Student: The target is a DUF559 domain-containing protein from Brevundimonas, with this sequence: MPDGISYTRAKAMRRVMTPPEARLWACLRGSRFRNLKYRRQHPVGPYILDFYCAAARLGVEIDGMGHASDEQAAHDRRRTAWLGGQGIKVIRLRAEDVRTELDGVLTFIGEAVRARLRD

The starting design is an 81-residue minibinder: MKKLIKKFEKEIDKLPDPKHKMAMKLFFMNKVRDANDPFADNPSLSKKEKEEYIKKVIKKQKPRLKKFQKMDRKEAKKKKQ

Predicted structure:
Amino acid sequence: MPDGISYTRAKAMRRVMTPPEARLWACLRGSRFRNLKYRRQHPVGPYILDFYCAAARLGVEIDGMGHASDEQAAHDRRRTAWLGGQGIKVIRLRAEDVRTELDGVLTFIGEAVRARLRD
Amino acid sequence: MKKLIKKFEKEIDKLPDPKHKMAMKLFFMNKVRDANDPFADNPSLSKKEKEEYIKKVIKKQKPRLKKFQKMDRKEAKKKKQ
């Protein structure tokens, strides 16, 4: 089967960030957060992660308002399971939390990374 | 299951530091959301199994909550004149 479809999807989804994505990225880019490199819109197999820390094998995703259809929920479950099989953990944030509780979001990400780095 | 979640959320809400409160909510909700994904509910877990999973999640989160409680007590002491 053509991996090109997944690669093309990844390229098509590299676009202007939403406001919560931009807000979080400003904290993560350039290894600013705990000296770990994050990548934006990182492709992994058939999927694209909003942010990815390779050292911790940790994906960070910002969910929208959360009215996902059953199809979207099924896709997200398959996606999470597939990534888990690759040793990649995904944590999810709400856009509202990034907007209004950024310090707590950063605390969460930092502790999640620490747990992945074996202490 | 909703009662277990609400009870633990009330414990989290007692944390005085907003960033620690939010971090705990995110850890808990990420684990609870995995258990309550509409299609994750369907083939693998009965209602009873979901309750047992939530109890395990809460049990694993309590040491983290205690860590943040300790940090918040230390911060409160540093702020006293």

Where do they meet?

Tutor: All structures and binding outcomes here are computed predictions, not measurements. The binder's second helix lays Ala23, Leu26 and Phe27 around target Phe108, in a largely hydrophobic patch. Binder Met22 rests beside the target's acidic Asp97 and Glu101, while binder Asn30 hydrogen-bonds to the backbone of target Arg92, on a strand. From the binder's third helix, Lys67 and Phe68 reach target Glu111 and Thr107.

Student: Could the binder mutations Ala23Val/Leu26Phe/Phe68His weaken the interaction?

Tutor: Yes, they likely weaken it greatly. Originally Ala23 sits against target Thr107 and Phe108, Leu26 against target Leu93, Val105 and Phe108, and Phe68 against target Thr107. The variant has no reliable placement, so crowding by the larger side chains is only a guess.

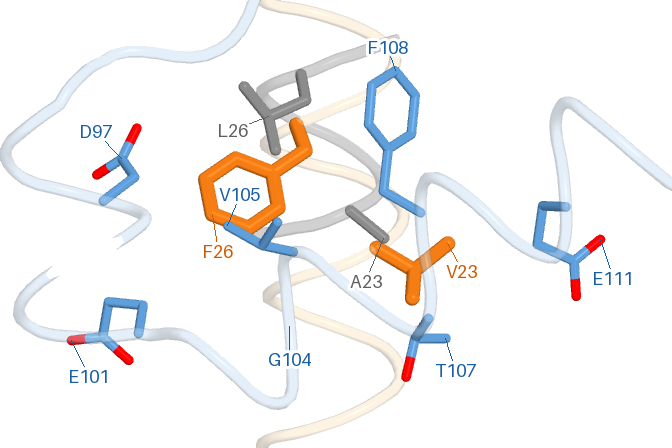
Leu26Phe and Ala23Val near target Val105, Thr107 and Phe108, with old side chains gray, new ones orange and target residues blue. Here and below, any dashes link polar atoms that lie close in one sampled model; a bond that most other predictions lack is treated as absent in the text.

Student: Tell me plainly whether Arg33Gln/Phe39Leu/Phe68Leu helps or harms binding.

Tutor: Neither, really, by prediction. Gln33 gives up a salt bridge to target Asp63, Leu68 leaves target Thr107, and Leu39 only grazes target Ala81. A new bridge from binder Arg64 to target Glu111 may compensate. The starting design remains the incumbent, the best so far, on which each variant is built.

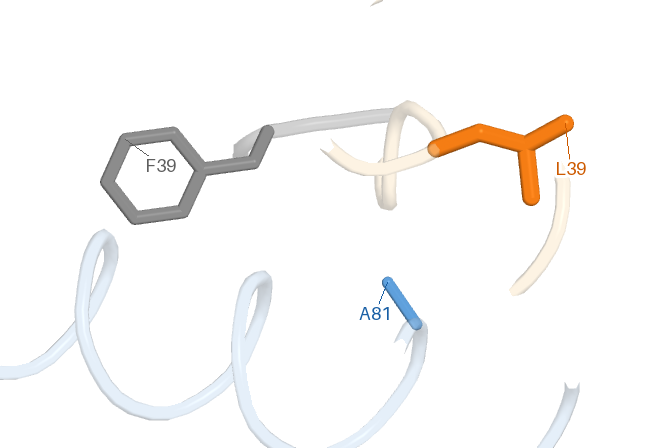
Phe39Leu beside target Ala81, with the old binder laid onto the new pose.

Student: Does Lys19His/Leu26Val represent an improvement in binding?

Tutor: No, a large predicted regression. Lys19 normally touches target Asp103, and Leu26 reaches into the hydrophobic patch. Valine is shorter and less suited to helices, which might matter, but the modelled complex is too uncertain to explain the result.

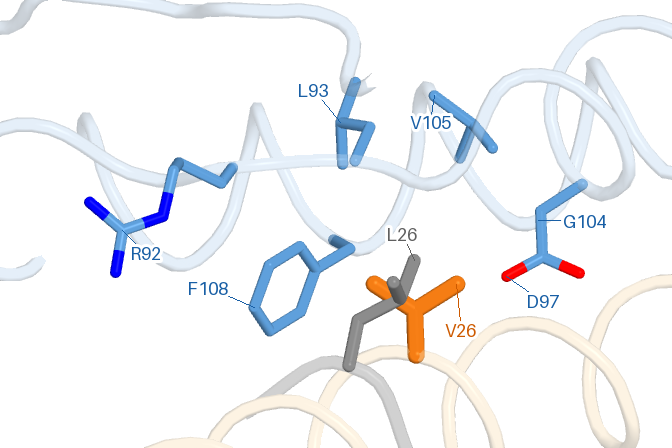
Leu26Val among target Leu93, Val105 and Phe108.

Student: Would the binder bind better or worse after Met29Arg/Lys31Ala?

Tutor: Better, in the predictions. Met29 has no lasting contact, whereas Arg29 forms a salt bridge with target Asp97 and lies against target Arg94, despite their shared charge. Ala31 removes a positive charge near target Lys89. Added attraction and relieved repulsion could both contribute, and this variant becomes the incumbent.

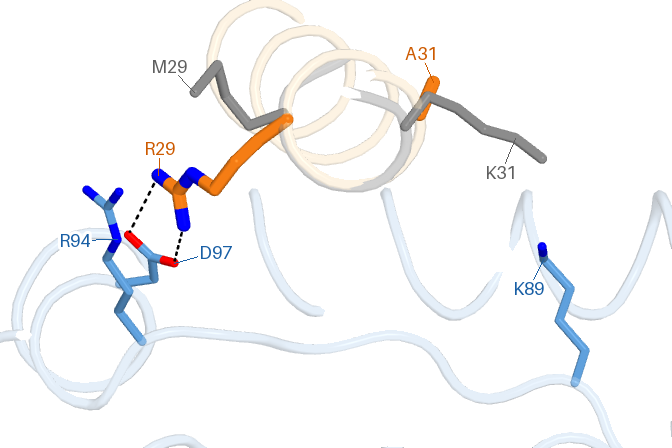
Met29Arg and Lys31Ala with target Lys89, Arg94 and Asp97.

Student: Is Lys19Leu/Asn30Gln/Lys67Gln going to bind worse?

Tutor: Yes, it is expected to be much worse. Gln30 keeps the backbone hydrogen bond but loses target Ile91, and binder Leu26 loses target Leu93. Leu19 adds contact with target Thr107, while Gln67 forfeits the bridge to target Glu111. The extra carbon at position 30 may disturb the close fit along the strand.

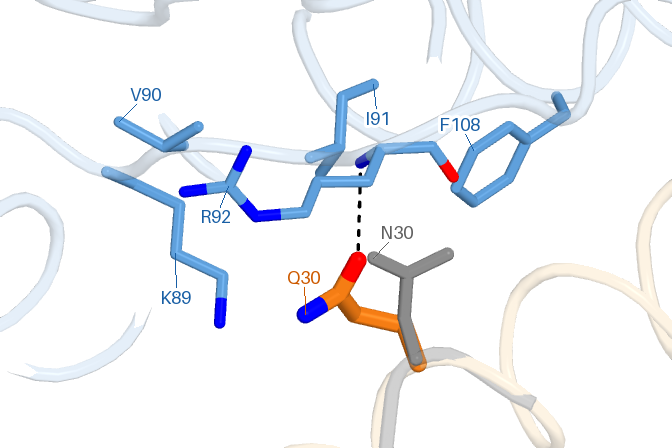
Asn30Gln beside target Ile91 and Arg92.

Student: Could Met22Lys/Arg33Tyr/Phe68Asn weaken the interaction?

Tutor: Yes, it likely does. Lys22 gains bridges to target Asp97 and Glu101 but approaches the target's positive Arg94. Tyr33 trades the bridge to target Asp63 for a hydrogen bond to target His67. Target Glu111 loses both its packing with binder Phe68 and its bridge to binder Lys67. The new polar contacts apparently do not cover the costs.

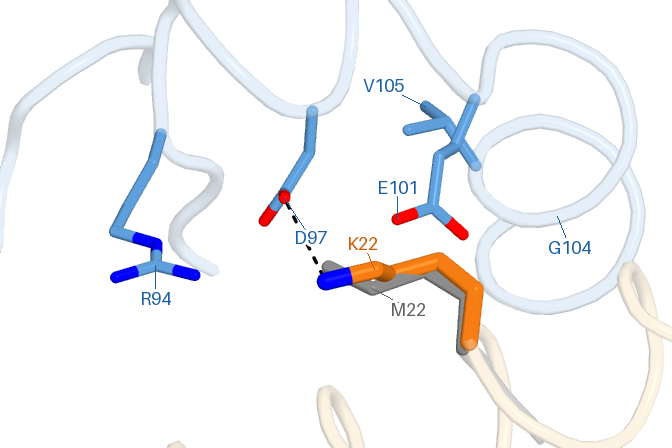
Met22Lys near target Arg94, Asp97 and Glu101.

Student: Does Lys19Leu/Asn30Ile help or harm binding?

Tutor: It harms predicted binding severely. Asn30 touches target Ile91 and bonds to the neighboring backbone, a bond that isoleucine's side chain cannot make. That is a plausible cause, but no dependable arrangement emerges to show what either new residue does.

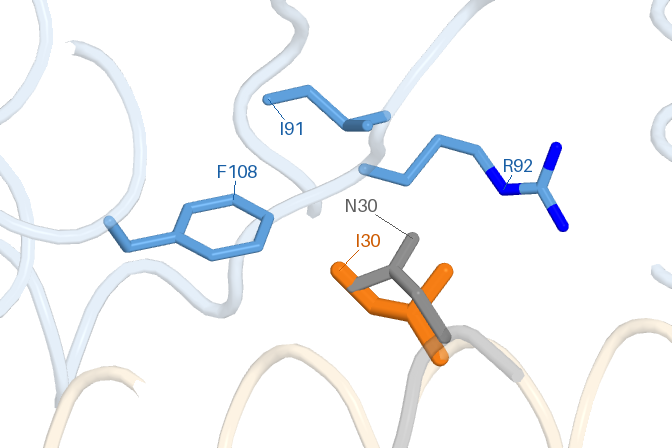
Asn30Ile with target Ile91, Arg92 and Phe108.

Student: Is Arg33His/Pro38His/Lys47Glu an improvement?

Tutor: Yes, a predicted improvement. Arg33 bridges to target Asp63 but also puts its positive charge against target Arg92. The mostly neutral His33 drops both interactions and nestles against target Met65 and Arg92. Binder positions 38 and 47 have no steady target contact before or after, though replacing proline may help the helix. The credit cannot be divided, and all three mutations join the incumbent.

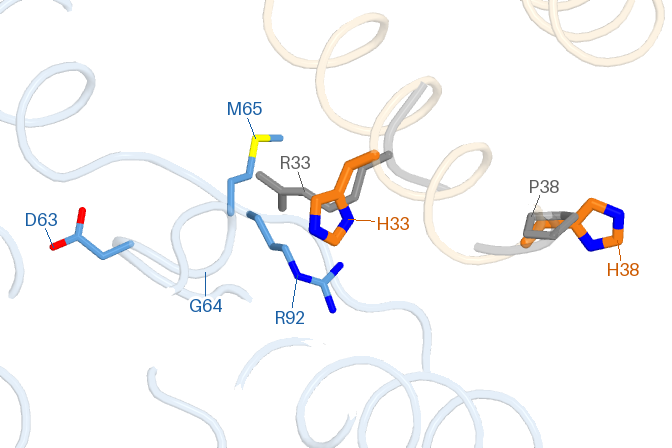
Arg33His and Pro38His with target Asp63, Met65 and Arg92.

Student: Would binding be better or worse after Ala23Ile/Asn30Gln/Phe68Ile?

Tutor: Far worse, as modelled. The incumbent's Asn30 fits against target Met65, Ile91 and Arg92, its Ala23 against target Thr107 and Phe108, and its Phe68 against target Glu111. Enlarging the first two may spoil the fit, although this variant cannot be positioned with confidence.

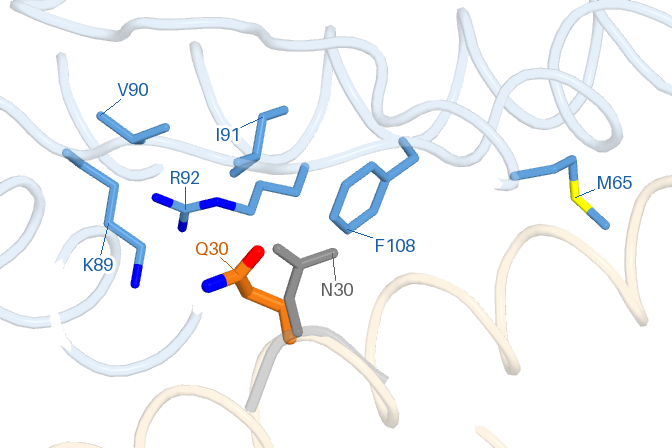
Asn30Gln near target Met65, Ile91 and Arg92.

Student: Is Asp34Glu/Asp37Asn going to bind worse?

Tutor: No, it should bind about equally. Asp34 only brushes target Lys89, while the longer Glu34 forms a salt bridge with it. Asn37 keeps the contact with target Arg77. Surface bridges often gain little because water already satisfies the charges, which may apply here. Neither mutation is kept.

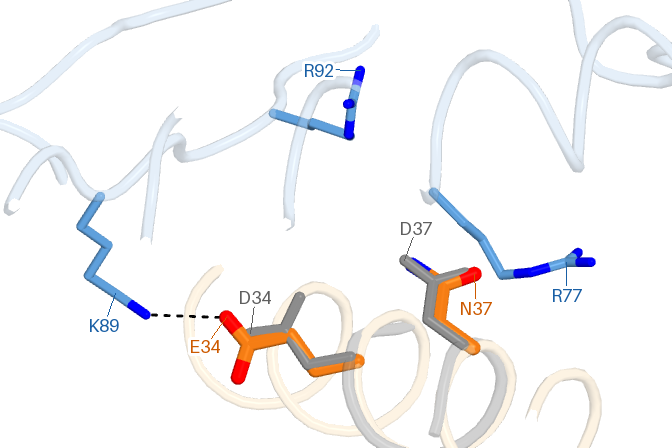
Asp34Glu and Asp37Asn with target Arg77, Lys89 and Arg92.

Student: Could Ala23Gln/Arg29Val/Asp37Gly weaken the interaction?

Tutor: Yes, the predicted weakening is large. Gln23 loses target Thr107, Val29 cannot bridge to target Asp97, and Gly37 scarcely reaches target Arg77. The whole binder shifts, perhaps because bulk is added at a tight spot while supporting contacts are removed.

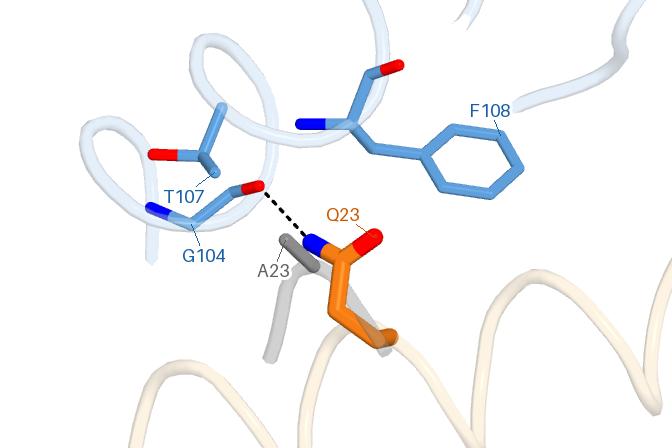
Ala23Gln beside target Gly104, Thr107 and Phe108.

Student: Tell me plainly whether Leu26Lys/Asp41Phe/Phe68Met helps or harms.

Tutor: It is expected to harm binding badly. Lys26 finds a bridge to target Glu101 but abandons target Leu93. Phe41 replaces a bridge to target Arg77 with packing, and Met68 loses target Glu111. A charge in the hydrophobic patch is probably costly even with a partner nearby.

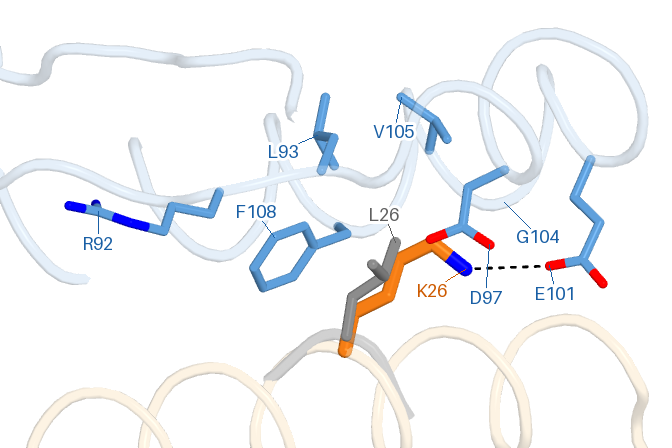
Leu26Lys among target Leu93, Glu101, Val105 and Phe108.

Student: Does Ala23Ile/Phe27Lys/Ala40Glu improve binding?

Tutor: No, it is a computed regression. Ile23 touches target Gly104 instead of Phe108, and Lys27 keeps target Phe108 but loses Glu111 and Ala112. Glu40 stays against target Arg77, which loses its contacts with binder Asp37 and Asp41. Poorer coverage of either region could be responsible.

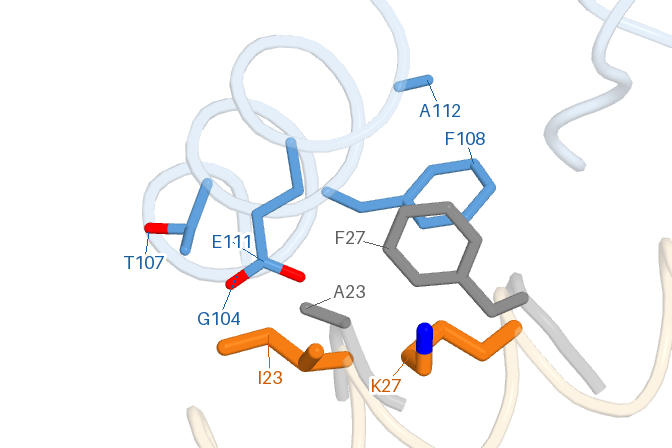
Ala23Ile and Phe27Lys along target Gly104, Phe108, Glu111 and Ala112.

Student: Would the binder do better or worse with Ala23Glu/Asn30Arg?

Tutor: Much worse, the predictions suggest. Two compact residues, one against target Phe108 and one against the target strand, become long and charged. Crowding and charge burial are both conceivable, but there is no trustworthy bound structure to check.

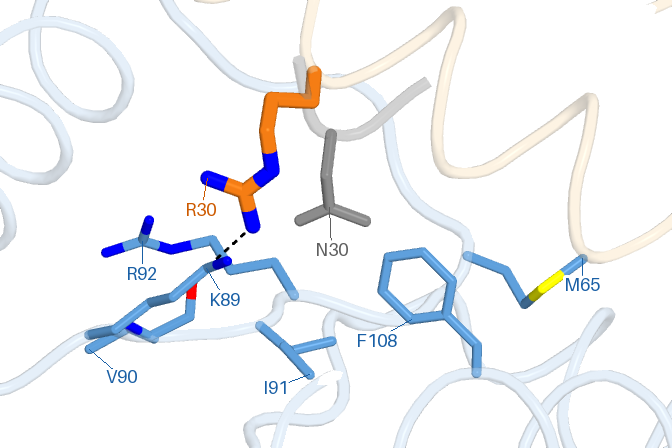
Asn30Arg near target Met65, Ile91 and Arg92.

Student: Is Asp37Phe/Arg64His going to bind worse?

Tutor: No, about equally, as modelled. Phe37 extends the contact with target Arg77 to Asp76 and Thr80, while His64 just skims target Ala115, where Arg64 has no stable partner. More contact need not mean stronger binding, and the incumbent stays.

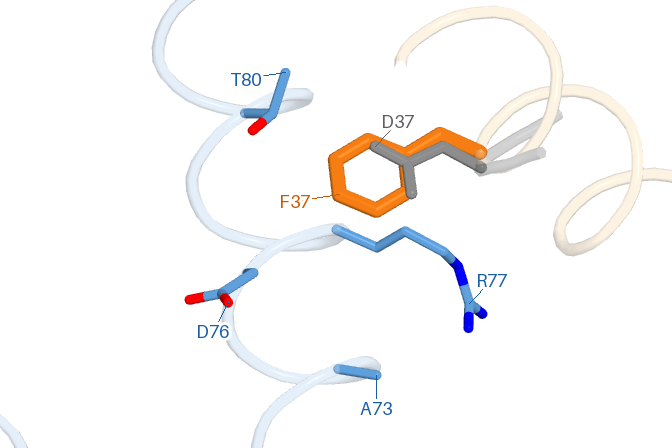
Asp37Phe against target Asp76, Arg77 and Thr80.

Student: Could Lys7Asp/Met22Lys/Lys67Gly weaken the interaction?

Tutor: Unlikely; it should stay similar. Lys22 preserves methionine's packing and adds bridges to target Asp97 and Glu101. Gly67 loses the bridge to target Glu111 but also removes a like charge near target Arg114 and Arg118. Binder position 7 makes no steady contact either way. Gains and losses may cancel, and nothing is carried forward.

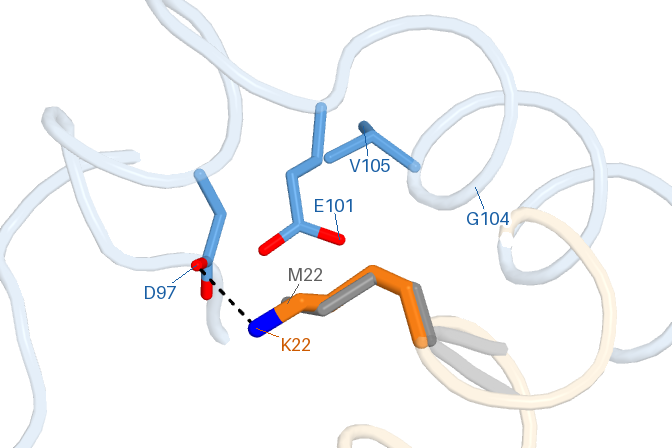
Met22Lys with target Asp97, Glu101 and Gly104.

Student: Does Asn30Lys/Asp41Asn/Phe68Tyr help or harm?

Tutor: It harms predicted binding. Lys30 touches target Lys89 and Ile91 but lacks the backbone hydrogen bond, and Asn41 loses the bridge to target Arg77. Tyr68 adds a hydrogen bond to target Glu111, seemingly too little to offset those losses.

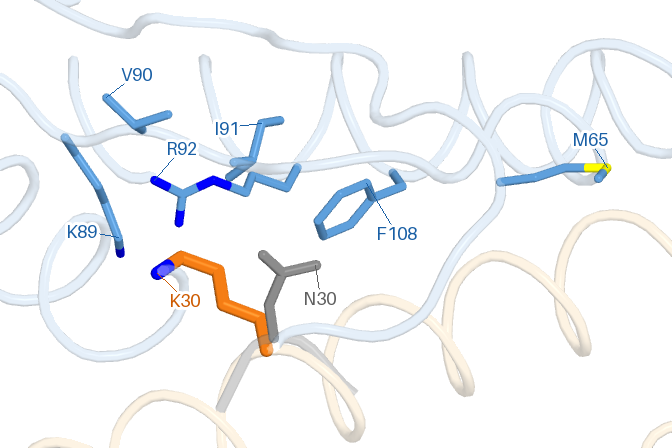
Asn30Lys beside target Lys89, Ile91 and Arg92.

Student: Does Leu26Phe/Phe27Asp/Asp37Gly represent an improvement?

Tutor: No, a steep predicted regression. Phe26 spreads onto target Asp97 and Gly104, which binder Met22 loses, suggesting that the ring displaces its neighbor. Asp27 keeps only target Phe108, putting a charge where an aromatic ring lay, and Gly37 nearly lets go of target Arg77.

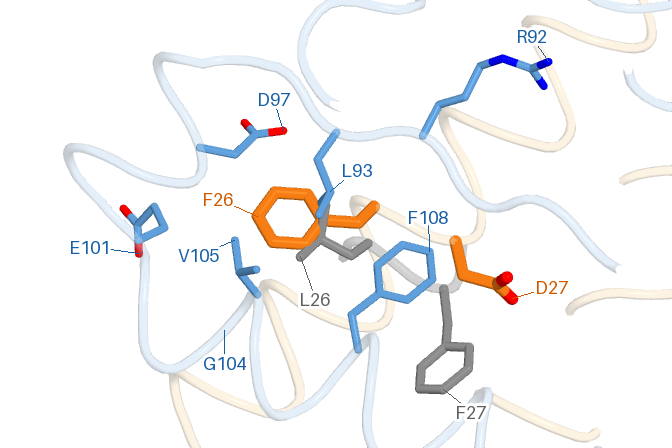
Leu26Phe and Phe27Asp near target Asp97, Gly104 and Phe108.

Student: Would binding be better or worse after Ala23Leu/Arg29Tyr/Asn30Tyr?

Tutor: Far worse, by prediction. Leu23 moves from target Thr107 and Phe108 to Gly104, Tyr29 lacks the bridge to target Asp97, and Tyr30 bonds to target Asp97 and the Arg94 backbone instead of Arg92. The binder shifts, plausibly to make room, and its Leu26 loses target Leu93.

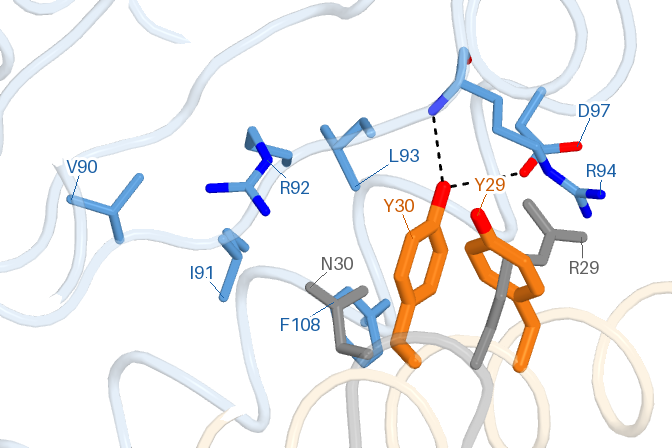
Asn30Tyr and Arg29Tyr with target Arg92, Arg94 and Asp97.

Student: Which design is best overall?

Tutor: The incumbent carrying Met29Arg/Lys31Ala/Arg33His/Pro38His/Lys47Glu has a confidently modelled interface and is predicted to bind far better than the start. Its sequence is: MKKLIKKFEKEIDKLPDPKHKMAMKLFFRNAVHDANDHFADNPSLSEKEKEEYIKKVIKKQKPRLKKFQKMDRKEAKKKKQ

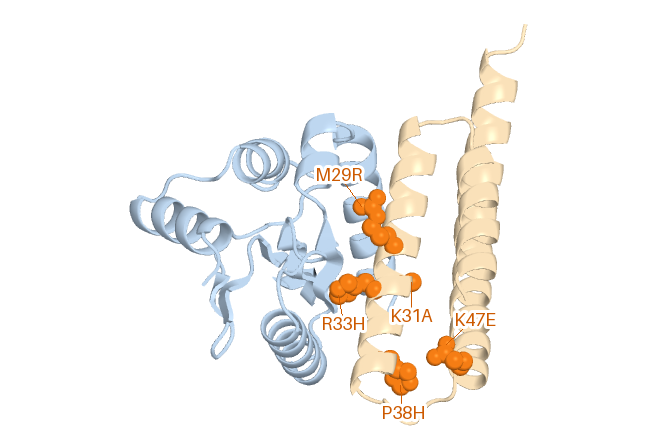
The final complex, with the target pale blue, the binder pale orange and side chains that differ from the start as orange spheres.

Student: What does this target want from a binder?

Tutor: The predictions favor a helix with small Ala23, aliphatic Leu26 and aromatic Phe27 around target Phe108, plus compact, polar Asn30 bonding to the backbone of target Arg92. Every variant altering any of these four fares worse, though always with other mutations present, so their individual roles are inferred.

Around that core, they favor binder Arg29 pairing with target Asp97, and little positive charge at binder positions 31 and 33, near target Lys89 and Arg92. Binder Asp41 facing target Arg77 also seems worth keeping. Binder positions 22, 34, 37, 67 and 68 tolerate some substitutions without a predicted gain. The things to avoid appear to be bulk at 23, a different shape at 26, charge at 26 or 27, and any replacement of Asn30 that disturbs its fit against the strand.